# Designing a nanobody against an ABM domain-containing protein

The target is an ABM domain-containing protein from Cytophagia.

Target sequence: MTFRLNSNIPDDDFSLVNKEVGAFLQKQAGFVSRELGKVNDSTWIDVLRWQSRKHFEEAYAKSADDETVKRMSDMINFDTVLPLSFNVHPISFQ

Starting nanobody, numbered sequentially rather than by an antibody scheme: QVQLVESGGGLVQPGRSLRLSCAASGYRFGLLYMAWYRQAPGKQRELVASIWLDGSIDYADSVKGRFTISRDNGKNTVYLQMNSLKPEDTAVYYCNVGKGKYWGQGTQVTVSS

This is the structural model for those sequences.
Amino acid sequence: MTFRLNSNIPDDDFSLVNKEVGAFLQKQAGFVSRELGKVNDSTWIDVLRWQSRKHFEEAYAKSADDETVKRMSDMINFDTVLPLSFNVHPISFQ
Amino acid sequence: QVQLVESGGGLVQPGRSLRLSCAASGYRFGLLYMAWYRQAPGKQRELVASIWLDGSIDYADSVKGRFTISRDNGKNTVYLQMNSLKPEDTAVYYCNVGKGKYWGQGTQVTVSS
């Protein structure tokens, strides 16, 4: 998904809280990877990869009880969120 | 904190229609998932329909083709259009957001002659 942060949220504060979110994600069944970064000065992109849609949905349900996910999400301006959903097949080049 | 306000239930004859609404406020990340569940007397609560912010929709087999879930993201509101209602649809209908976390108080739907 792509989004902007709320006013007065420094990039470094958002990055720091997302290290804690990383620990939550590593405990979730079927978590593969996360790529979080900026596509320009104000817009962030967050790409999560899961073994299945069901694994994502179960992790999302558990995130409702996780305070670090809650703190991270409170920094996001949800009026700017654009959801992205796609299936990918890994391609290896050796 | 999420507040949920359900409306649209009532008593109707078989074959008629109802539209349920659930307006949500508060924790915005909890609104990625919005759903309707129902519970008939003596039965377990069951999923009727769900909708994700990314447009993914699911229906229970018993309501496919008759019920339509939709959402208005500008109003943080989820709707259930219930057509061709049957006596078997009689239940308390619950709004759920956050995939099991936040529940409405429920609205009664009764389908009877």

All structures and binding effects here are computed rather than measured, and they may be mistaken.

## 1. Asp54→Ile

Asp54→Ile is predicted to impair binding relative to the template, meaning the best design so far, here the starting nanobody. Asp54, in the binder's CDR2 loop, forms a salt bridge with target Arg53 and rests against target Ser85. Isoleucine gives up both and touches target Pro83 instead, which probably cannot repay the lost charge pairing. The template stays.

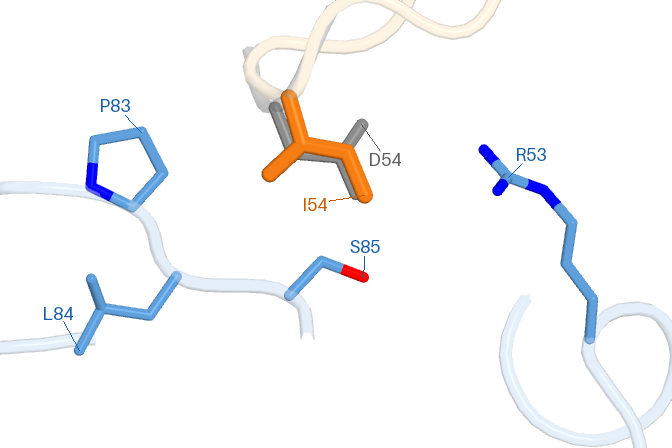
Asp54→Ile beside target Arg53, Pro83, Leu84 and Ser85, with the old side chain gray, the new one orange and target residues blue. Throughout, dashed lines are the polar contacts of just the one model drawn; a bond that most other predictions lack is treated as absent in the text.

## 2. Leu31→Phe + Ser56→Val

Leu31→Phe + Ser56→Val is predicted to be beneficial and becomes the template. In CDR1, residue 31 only grazes target Tyr60, before and after. In CDR2, valine replaces serine's hydrogen bond to target Arg53 with packing, a reminder that arginine also offers a nonpolar stem. Binder Phe29 additionally reaches target Ser63 and Ala64, while binder Leu32 loses a backbone hydrogen bond to target Tyr60. Neither mutation can be credited alone.

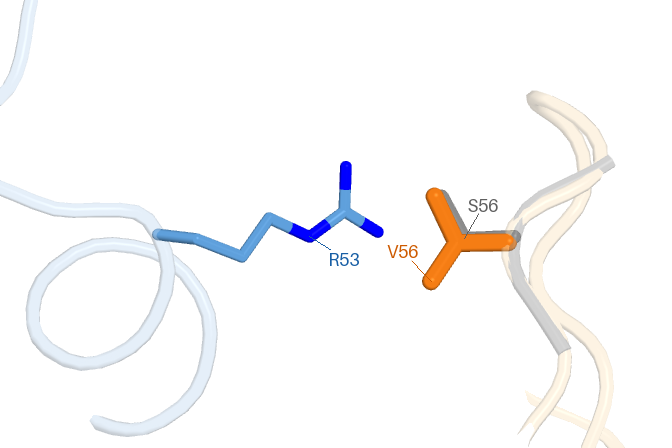
Ser56→Val beside target Arg53.

## 3. Trp52→Met

With Trp52→Met, the nanobody is much less likely to bind, by the model. The CDR2 tryptophan lies across Phe56, Glu57 and Tyr60 on a target helix, whereas methionine reaches only Phe56. A thin, flexible chain seems a poor substitute for a broad ring, even with new hydrogen bonds appearing in CDR1. Trp52 is retained.

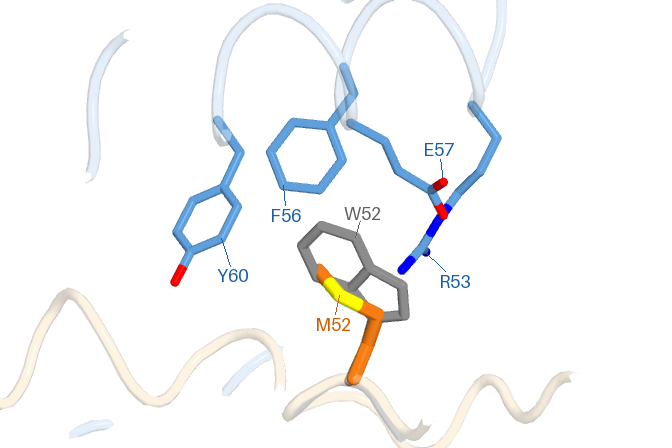
Trp52→Met with target Arg53, Phe56, Glu57 and Tyr60.

## 4. Gly98→Tyr + Lys101→Ile

Gly98→Tyr + Lys101→Ile, both in CDR3, is predicted to be severely damaging. In the template, Gly98 sits at the edge of contact with target Tyr60, Ala61 and Ala64, and Lys101 forms a salt bridge with target Asp65. The variant has no reliable modelled placement, so its contacts cannot be read. Crowding at 98 and lost charge at 101 are both plausible causes. The pair is discarded.

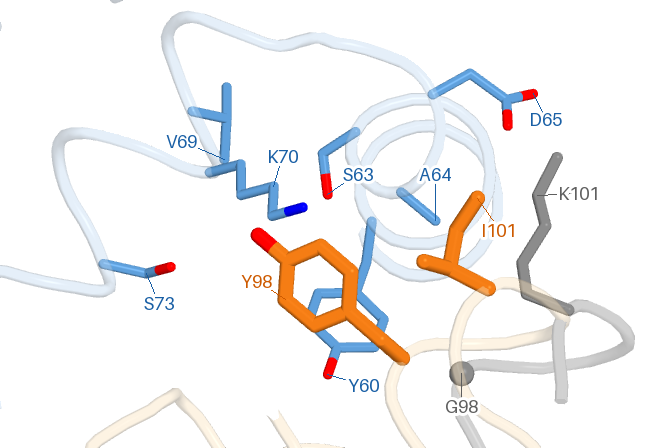
Gly98→Tyr + Lys101→Ile with target Tyr60, Ser63, Ala64, Asp65, Val69, Lys70 and Ser73.

## 5. Leu32→Phe

Leu32→Phe is predicted to be neutral. The CDR1 leucine leans on target Tyr60, and phenylalanine keeps that contact while extending to target Met1 and Phe78. Meanwhile, binder Phe29 loses touch with target Ser73. The changes may offset each other, or extra packing here may simply matter little. The template keeps leucine.

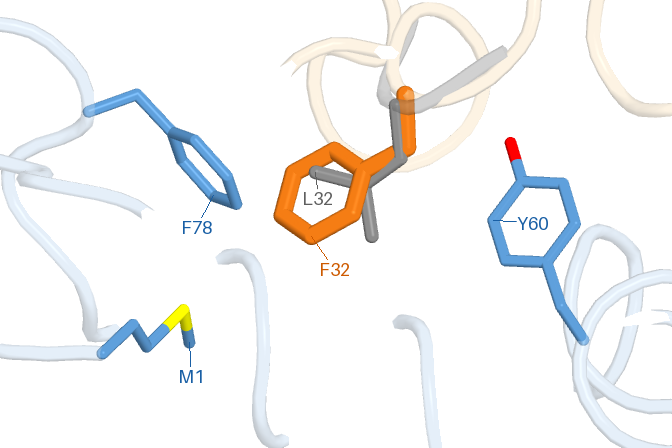
Leu32→Phe among target Met1, Tyr60 and Phe78.

## 6. Leu32→Glu

Leu32→Glu is predicted to be strongly deleterious and is dropped. Glutamate still lies against target Tyr60, and the only contact lost is between binder Lys99 and target Glu57, so contacts alone explain little. One possibility is that a carboxylate is costly to shield from water beside an aromatic ring, particularly on a target face that already carries acidic residues.

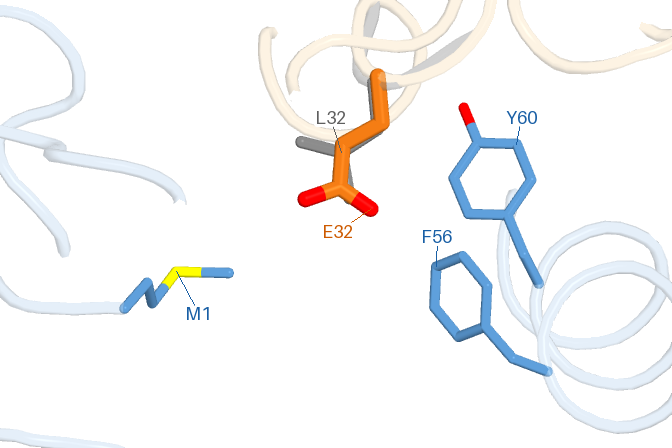
Leu32→Glu near target Met1, Phe56 and Tyr60.

## 7. Asp54→Met

Asp54→Met is predicted to impair binding. The binder's aspartate pairs with target Arg53 and both hydrogen-bonds to and packs against target Ser85, while methionine merely brushes target Pro83. New salt bridges link binder Asp58 to target Arg53 and binder Lys99 to target Glu57, but apparently do not compensate. Asp54 remains.

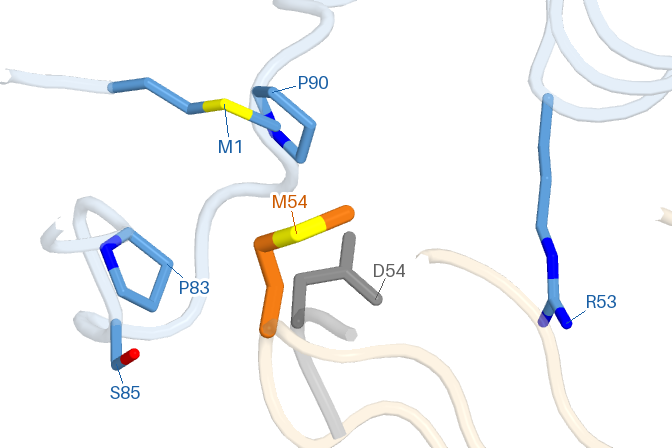
Asp54→Met with target Met1, Arg53, Pro83, Ser85 and Pro90.

## 8. Arg28→Trp + Leu32→Met

The variant Arg28→Trp + Leu32→Met is less likely to bind, by the model. Arg28, in CDR1, packs against target Phe78 and forms a salt bridge with target Asp79. Tryptophan spreads over target Met1, Ser73, Ile76 and Phe78 and hydrogen-bonds to the Ser73 backbone, but cannot supply the charge. Met32 touches target Tyr60 as leucine does. The lost salt bridge is a reasonable suspect, although the mutations are not separated here. Neither is kept.

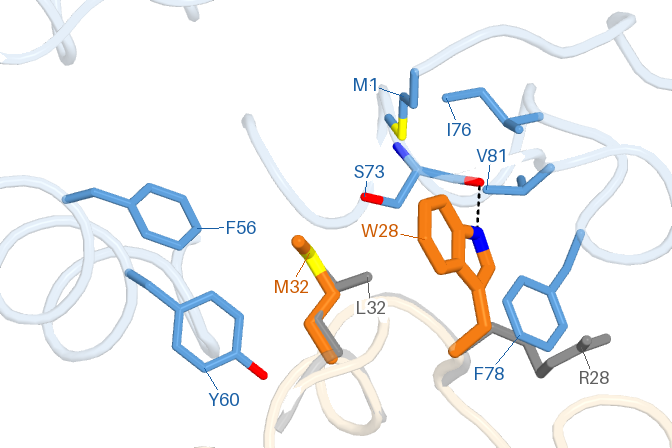
Arg28→Trp + Leu32→Met with target Met1, Phe56, Tyr60, Ser73, Ile76, Phe78 and Val81.

## 9. Phe29→Tyr

Phe29→Tyr is predicted to be advantageous. This CDR1 ring sits among target Tyr60, Ser63, Ala64, Val69, Ser73 and Phe78, and its backbone hydrogen-bonds to Tyr60. Tyrosine preserves all of this and adds a hydrogen bond to target Ser63, while binder Lys101 regains contact with target Ala64. The gain probably comes from supplying a polar partner without sacrificing the ring's fit. This variant is the new template.

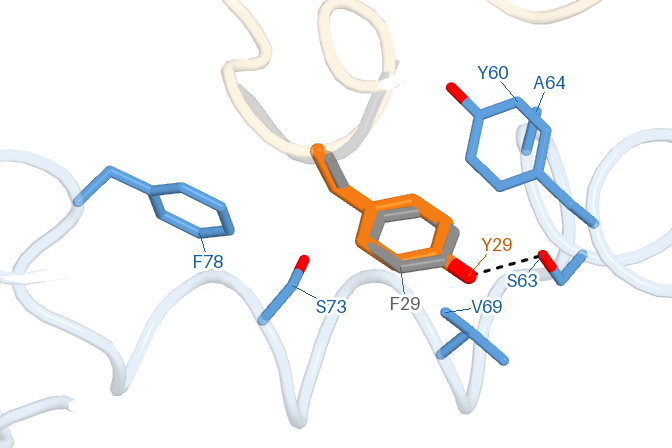
Phe29→Tyr among target Tyr60, Ser63, Ala64, Val69, Ser73 and Phe78.

## 10. Asp54→Trp

Asp54→Trp is predicted to be deleterious. Tryptophan packs against target Phe56 and Pro83, but the aspartate's salt bridge to target Arg53 and contact with target Ser85 disappear. Binder Val56 also leaves that arginine, although binder Asp58 pairs with it. Hydrophobic replacements of different shapes have now fared alike, suggesting that the small acidic side chain is what suits this spot. The template is unchanged.

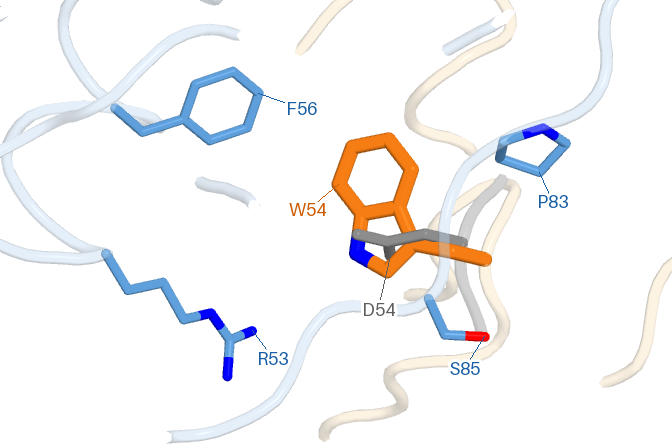
Asp54→Trp beside target Arg53, Phe56, Pro83 and Ser85.

## 11. Tyr33→Phe + Gly98→Asn

Tyr33→Phe + Gly98→Asn is predicted to impair binding greatly and is set aside. In CDR1, Phe33 packs against target Tyr60 just as tyrosine does. In CDR3, Asn98 hydrogen-bonds to that same residue, which glycine only skims. However, binder Tyr29 loses contact with target Ser63 and Ala64, and binder Tyr27 loses its hydrogen bond to the backbone of target Lys70. A side chain at 98 may disturb the CDR1 fit, but this variant alone cannot assign the cause.

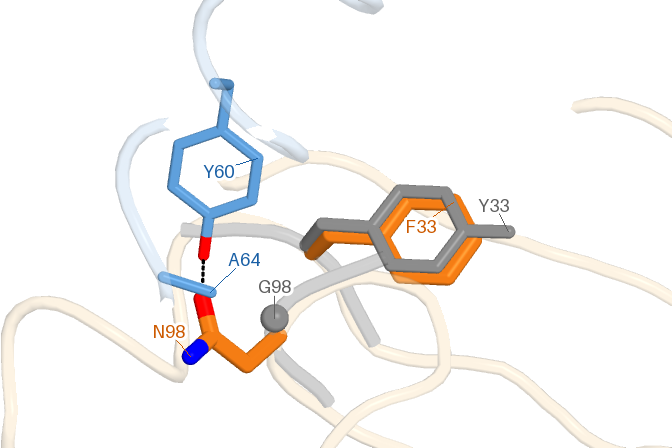
Tyr33→Phe + Gly98→Asn near target Tyr60 and Ala64.

## 12. Tyr29→Ile

Tyr29→Ile is predicted to be highly damaging. Isoleucine keeps the backbone hydrogen bond to target Tyr60 and still touches target Val69 and Ser73. It loses the ring's packing against target Tyr60, Ser63, Ala64 and Phe78, along with the hydrogen bond to Ser63. Hydrophobicity alone appears insufficient in a pocket that calls for a long, flat side chain. Tyr29 stays.

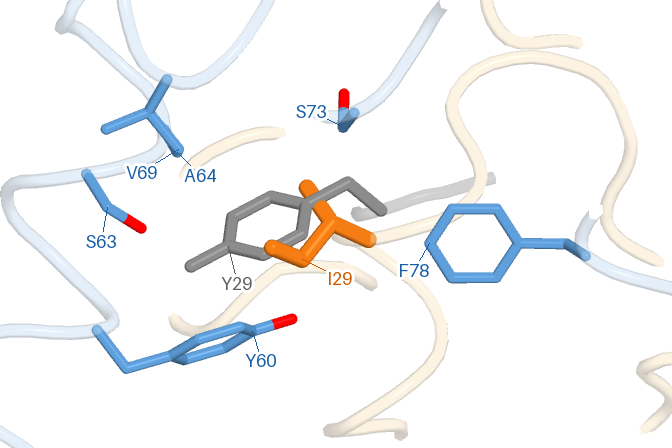
Tyr29→Ile among target Tyr60, Ser63, Ala64, Val69, Ser73 and Phe78.

## 13. Tyr29→Leu + Trp52→His

Tyr29→Leu + Trp52→His leaves the nanobody far less likely to bind, by the model. In the template, Tyr29 fills its pocket and Trp52 covers target Phe56, Glu57 and Tyr60, also hydrogen-bonding to Glu57. No trustworthy arrangement emerges for the variant. Shrinking both large aromatics plausibly removes the main anchors, though each mutation's share is unknown. Neither is carried forward.

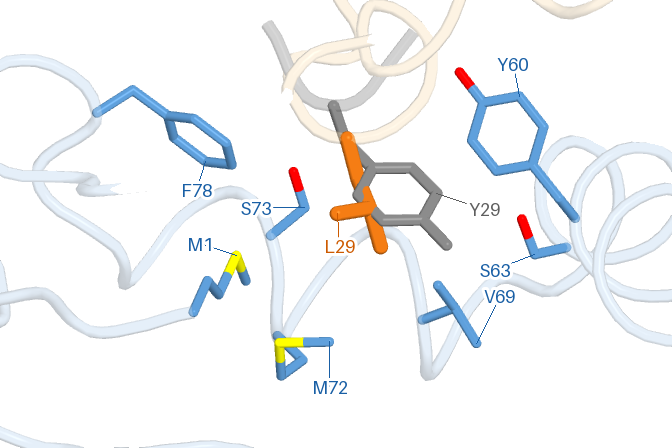
Tyr29→Leu with target Met1, Tyr60, Ser63, Val69, Met72, Ser73 and Phe78.

## 14. Lys99→Tyr + Lys101→Arg

Lys99→Tyr + Lys101→Arg is predicted to be markedly deleterious. Locally, these CDR3 changes look mild. Tyr99 keeps lysine's packing against target Glu57, Tyr60 and Ala61 and adds a hydrogen bond to Glu57, while Arg101 keeps the salt bridge to target Asp65, with less packing. Yet the nanobody shifts on the target, and binder Tyr27, Tyr29 and Asp54 each lose a contact. That wider displacement may be the cost, and it cannot be pinned on either mutation. Both lysines remain.

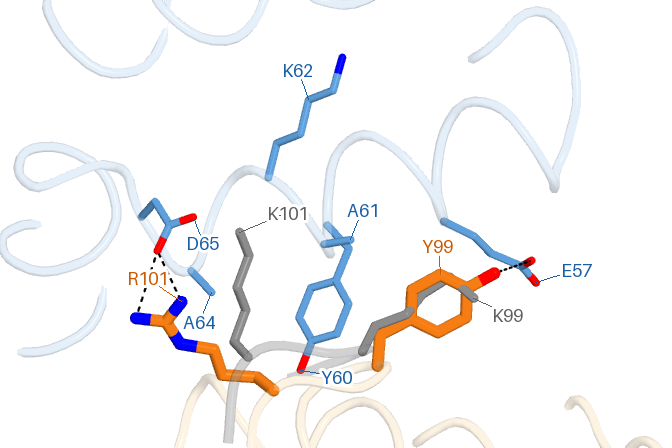
Lys99→Tyr + Lys101→Arg with target Glu57, Tyr60, Ala61, Lys62, Ala64 and Asp65.

## 15. Arg28→Phe

Arg28→Phe is predicted to impair binding severely. Phenylalanine keeps contact with target Phe78 and adds target Met1 and Val81, but the salt bridge to target Asp79 is gone. Next door, binder Tyr29 loses its packing against target Ser73 and Phe78. As in the tryptophan variant, an aromatic at 28 seems to sacrifice the charge pair and unsettle its neighbour. Arg28 is retained.

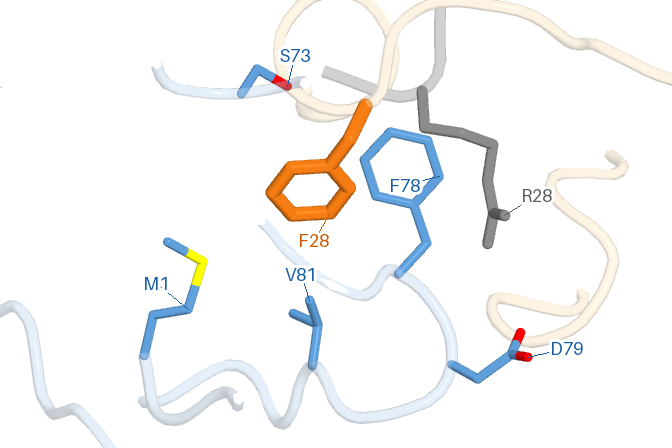
Arg28→Phe beside target Met1, Ser73, Phe78, Asp79 and Val81.

## 16. Gly30→Ala

Gly30→Ala is predicted to improve binding and is taken into the template. This CDR1 residue hydrogen-bonds to target Tyr60 through its backbone in both versions, so the contacts do not account for the gain. Alanine allows fewer backbone conformations than glycine and may help hold the loop in its bound shape.

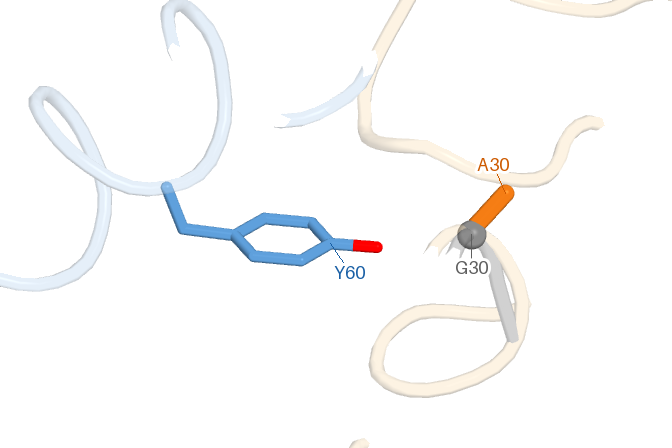
Gly30→Ala next to target Tyr60.

## 17. Tyr33→Phe

Tyr33→Phe on its own is predicted to be tolerated, without a gain, so the template keeps tyrosine. Either ring packs against target Tyr60, and the only other change is a hydrogen bond from binder Asp54 to target Ser85. The hydroxyl at 33 thus appears dispensable. This points to Gly98→Asn as the likelier source of the loss in variant 11, although the template has since changed at position 30.

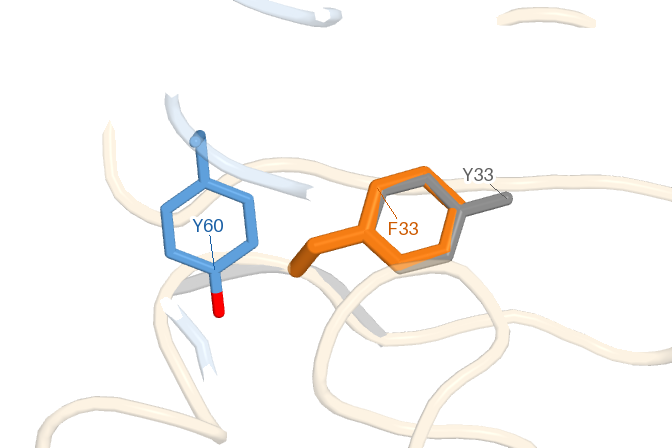
Tyr33→Phe next to target Tyr60.

## 18. Trp52→Thr

Trp52→Thr is predicted to be very damaging. Threonine hardly reaches target Arg53 and loses all of tryptophan's packing against target Phe56, Glu57 and Tyr60, together with the hydrogen bond to Glu57. A new salt bridge between binder Lys99 and target Glu57 does not rescue it. As with methionine, the likely problem is too little surface to cover the helix. Trp52 stays.

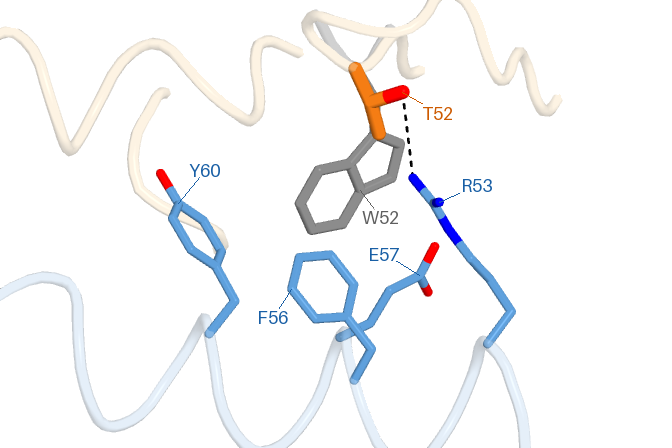
Trp52→Thr with target Arg53, Phe56, Glu57 and Tyr60.

## 19. Leu32→Lys

Leu32→Lys is predicted to be neutral, and the template keeps leucine. Lysine also packs against target Tyr60, presumably through its hydrocarbon stem, and binder Asp54 gains a hydrogen bond to target Ser85. Since phenylalanine and lysine are both accepted here, glutamate's penalty seems to arise from negative charge rather than from charge in general.

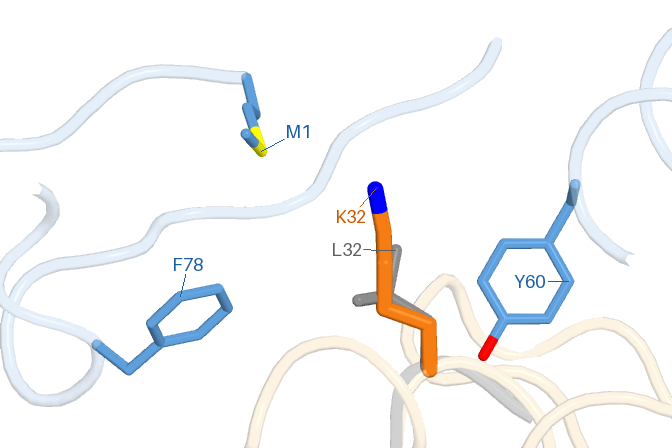
Leu32→Lys near target Met1, Tyr60 and Phe78.

## The resulting design

The best design is variant 16, which carries Phe29→Tyr + Gly30→Ala + Leu31→Phe + Ser56→Val. It is far more likely to bind than the starting nanobody, by the model, and its interface is predicted with confidence.

Final sequence: QVQLVESGGGLVQPGRSLRLSCAASGYRYAFLYMAWYRQAPGKQRELVASIWLDGVIDYADSVKGRFTISRDNGKNTVYLQMNSLKPEDTAVYYCNVGKGKYWGQGTQVTVSS

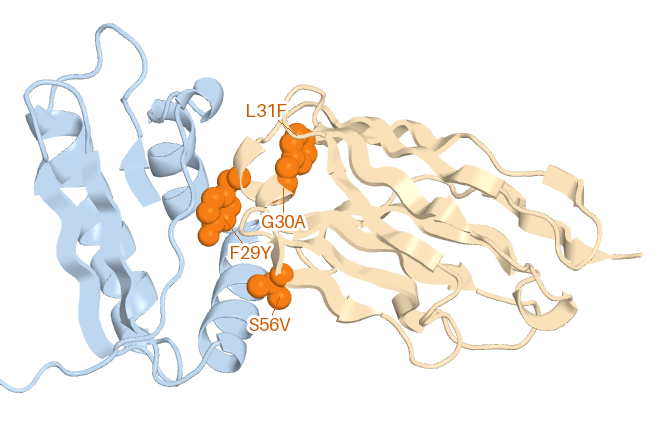
The whole final complex, with the target pale blue, the binder pale orange and side chains that differ from the start as orange spheres.

## What this target wants from a binder

The predictions favor large aromatics on either side of target Tyr60, which all three CDRs contact. Binder position 29 does best with tyrosine, filling the pocket and hydrogen-bonding to target Ser63. Position 52 needs the breadth of tryptophan across target Phe56, Glu57 and Tyr60.

Around this core, they favor keeping the charge pairs: binder Arg28 with target Asp79, binder Asp54 with target Arg53, and binder Lys101 with target Asp65. The evidence is most direct at 28 and 54, since Lys101, like Lys99, is changed only alongside another mutation.

Alanine is preferred to glycine at binder position 30, and Phe31 and Val56 are favored as a pair. Position 32 accepts leucine, phenylalanine or lysine, and position 33 accepts tyrosine or phenylalanine.

The predictions argue against smaller, nonaromatic residues at 29 or 52, hydrophobic replacements at 28 or 54, glutamate at 32 and, less certainly, a side chain in place of Gly98. On this target, added contacts are expected to help only when the aromatic anchors and salt bridges stay in place.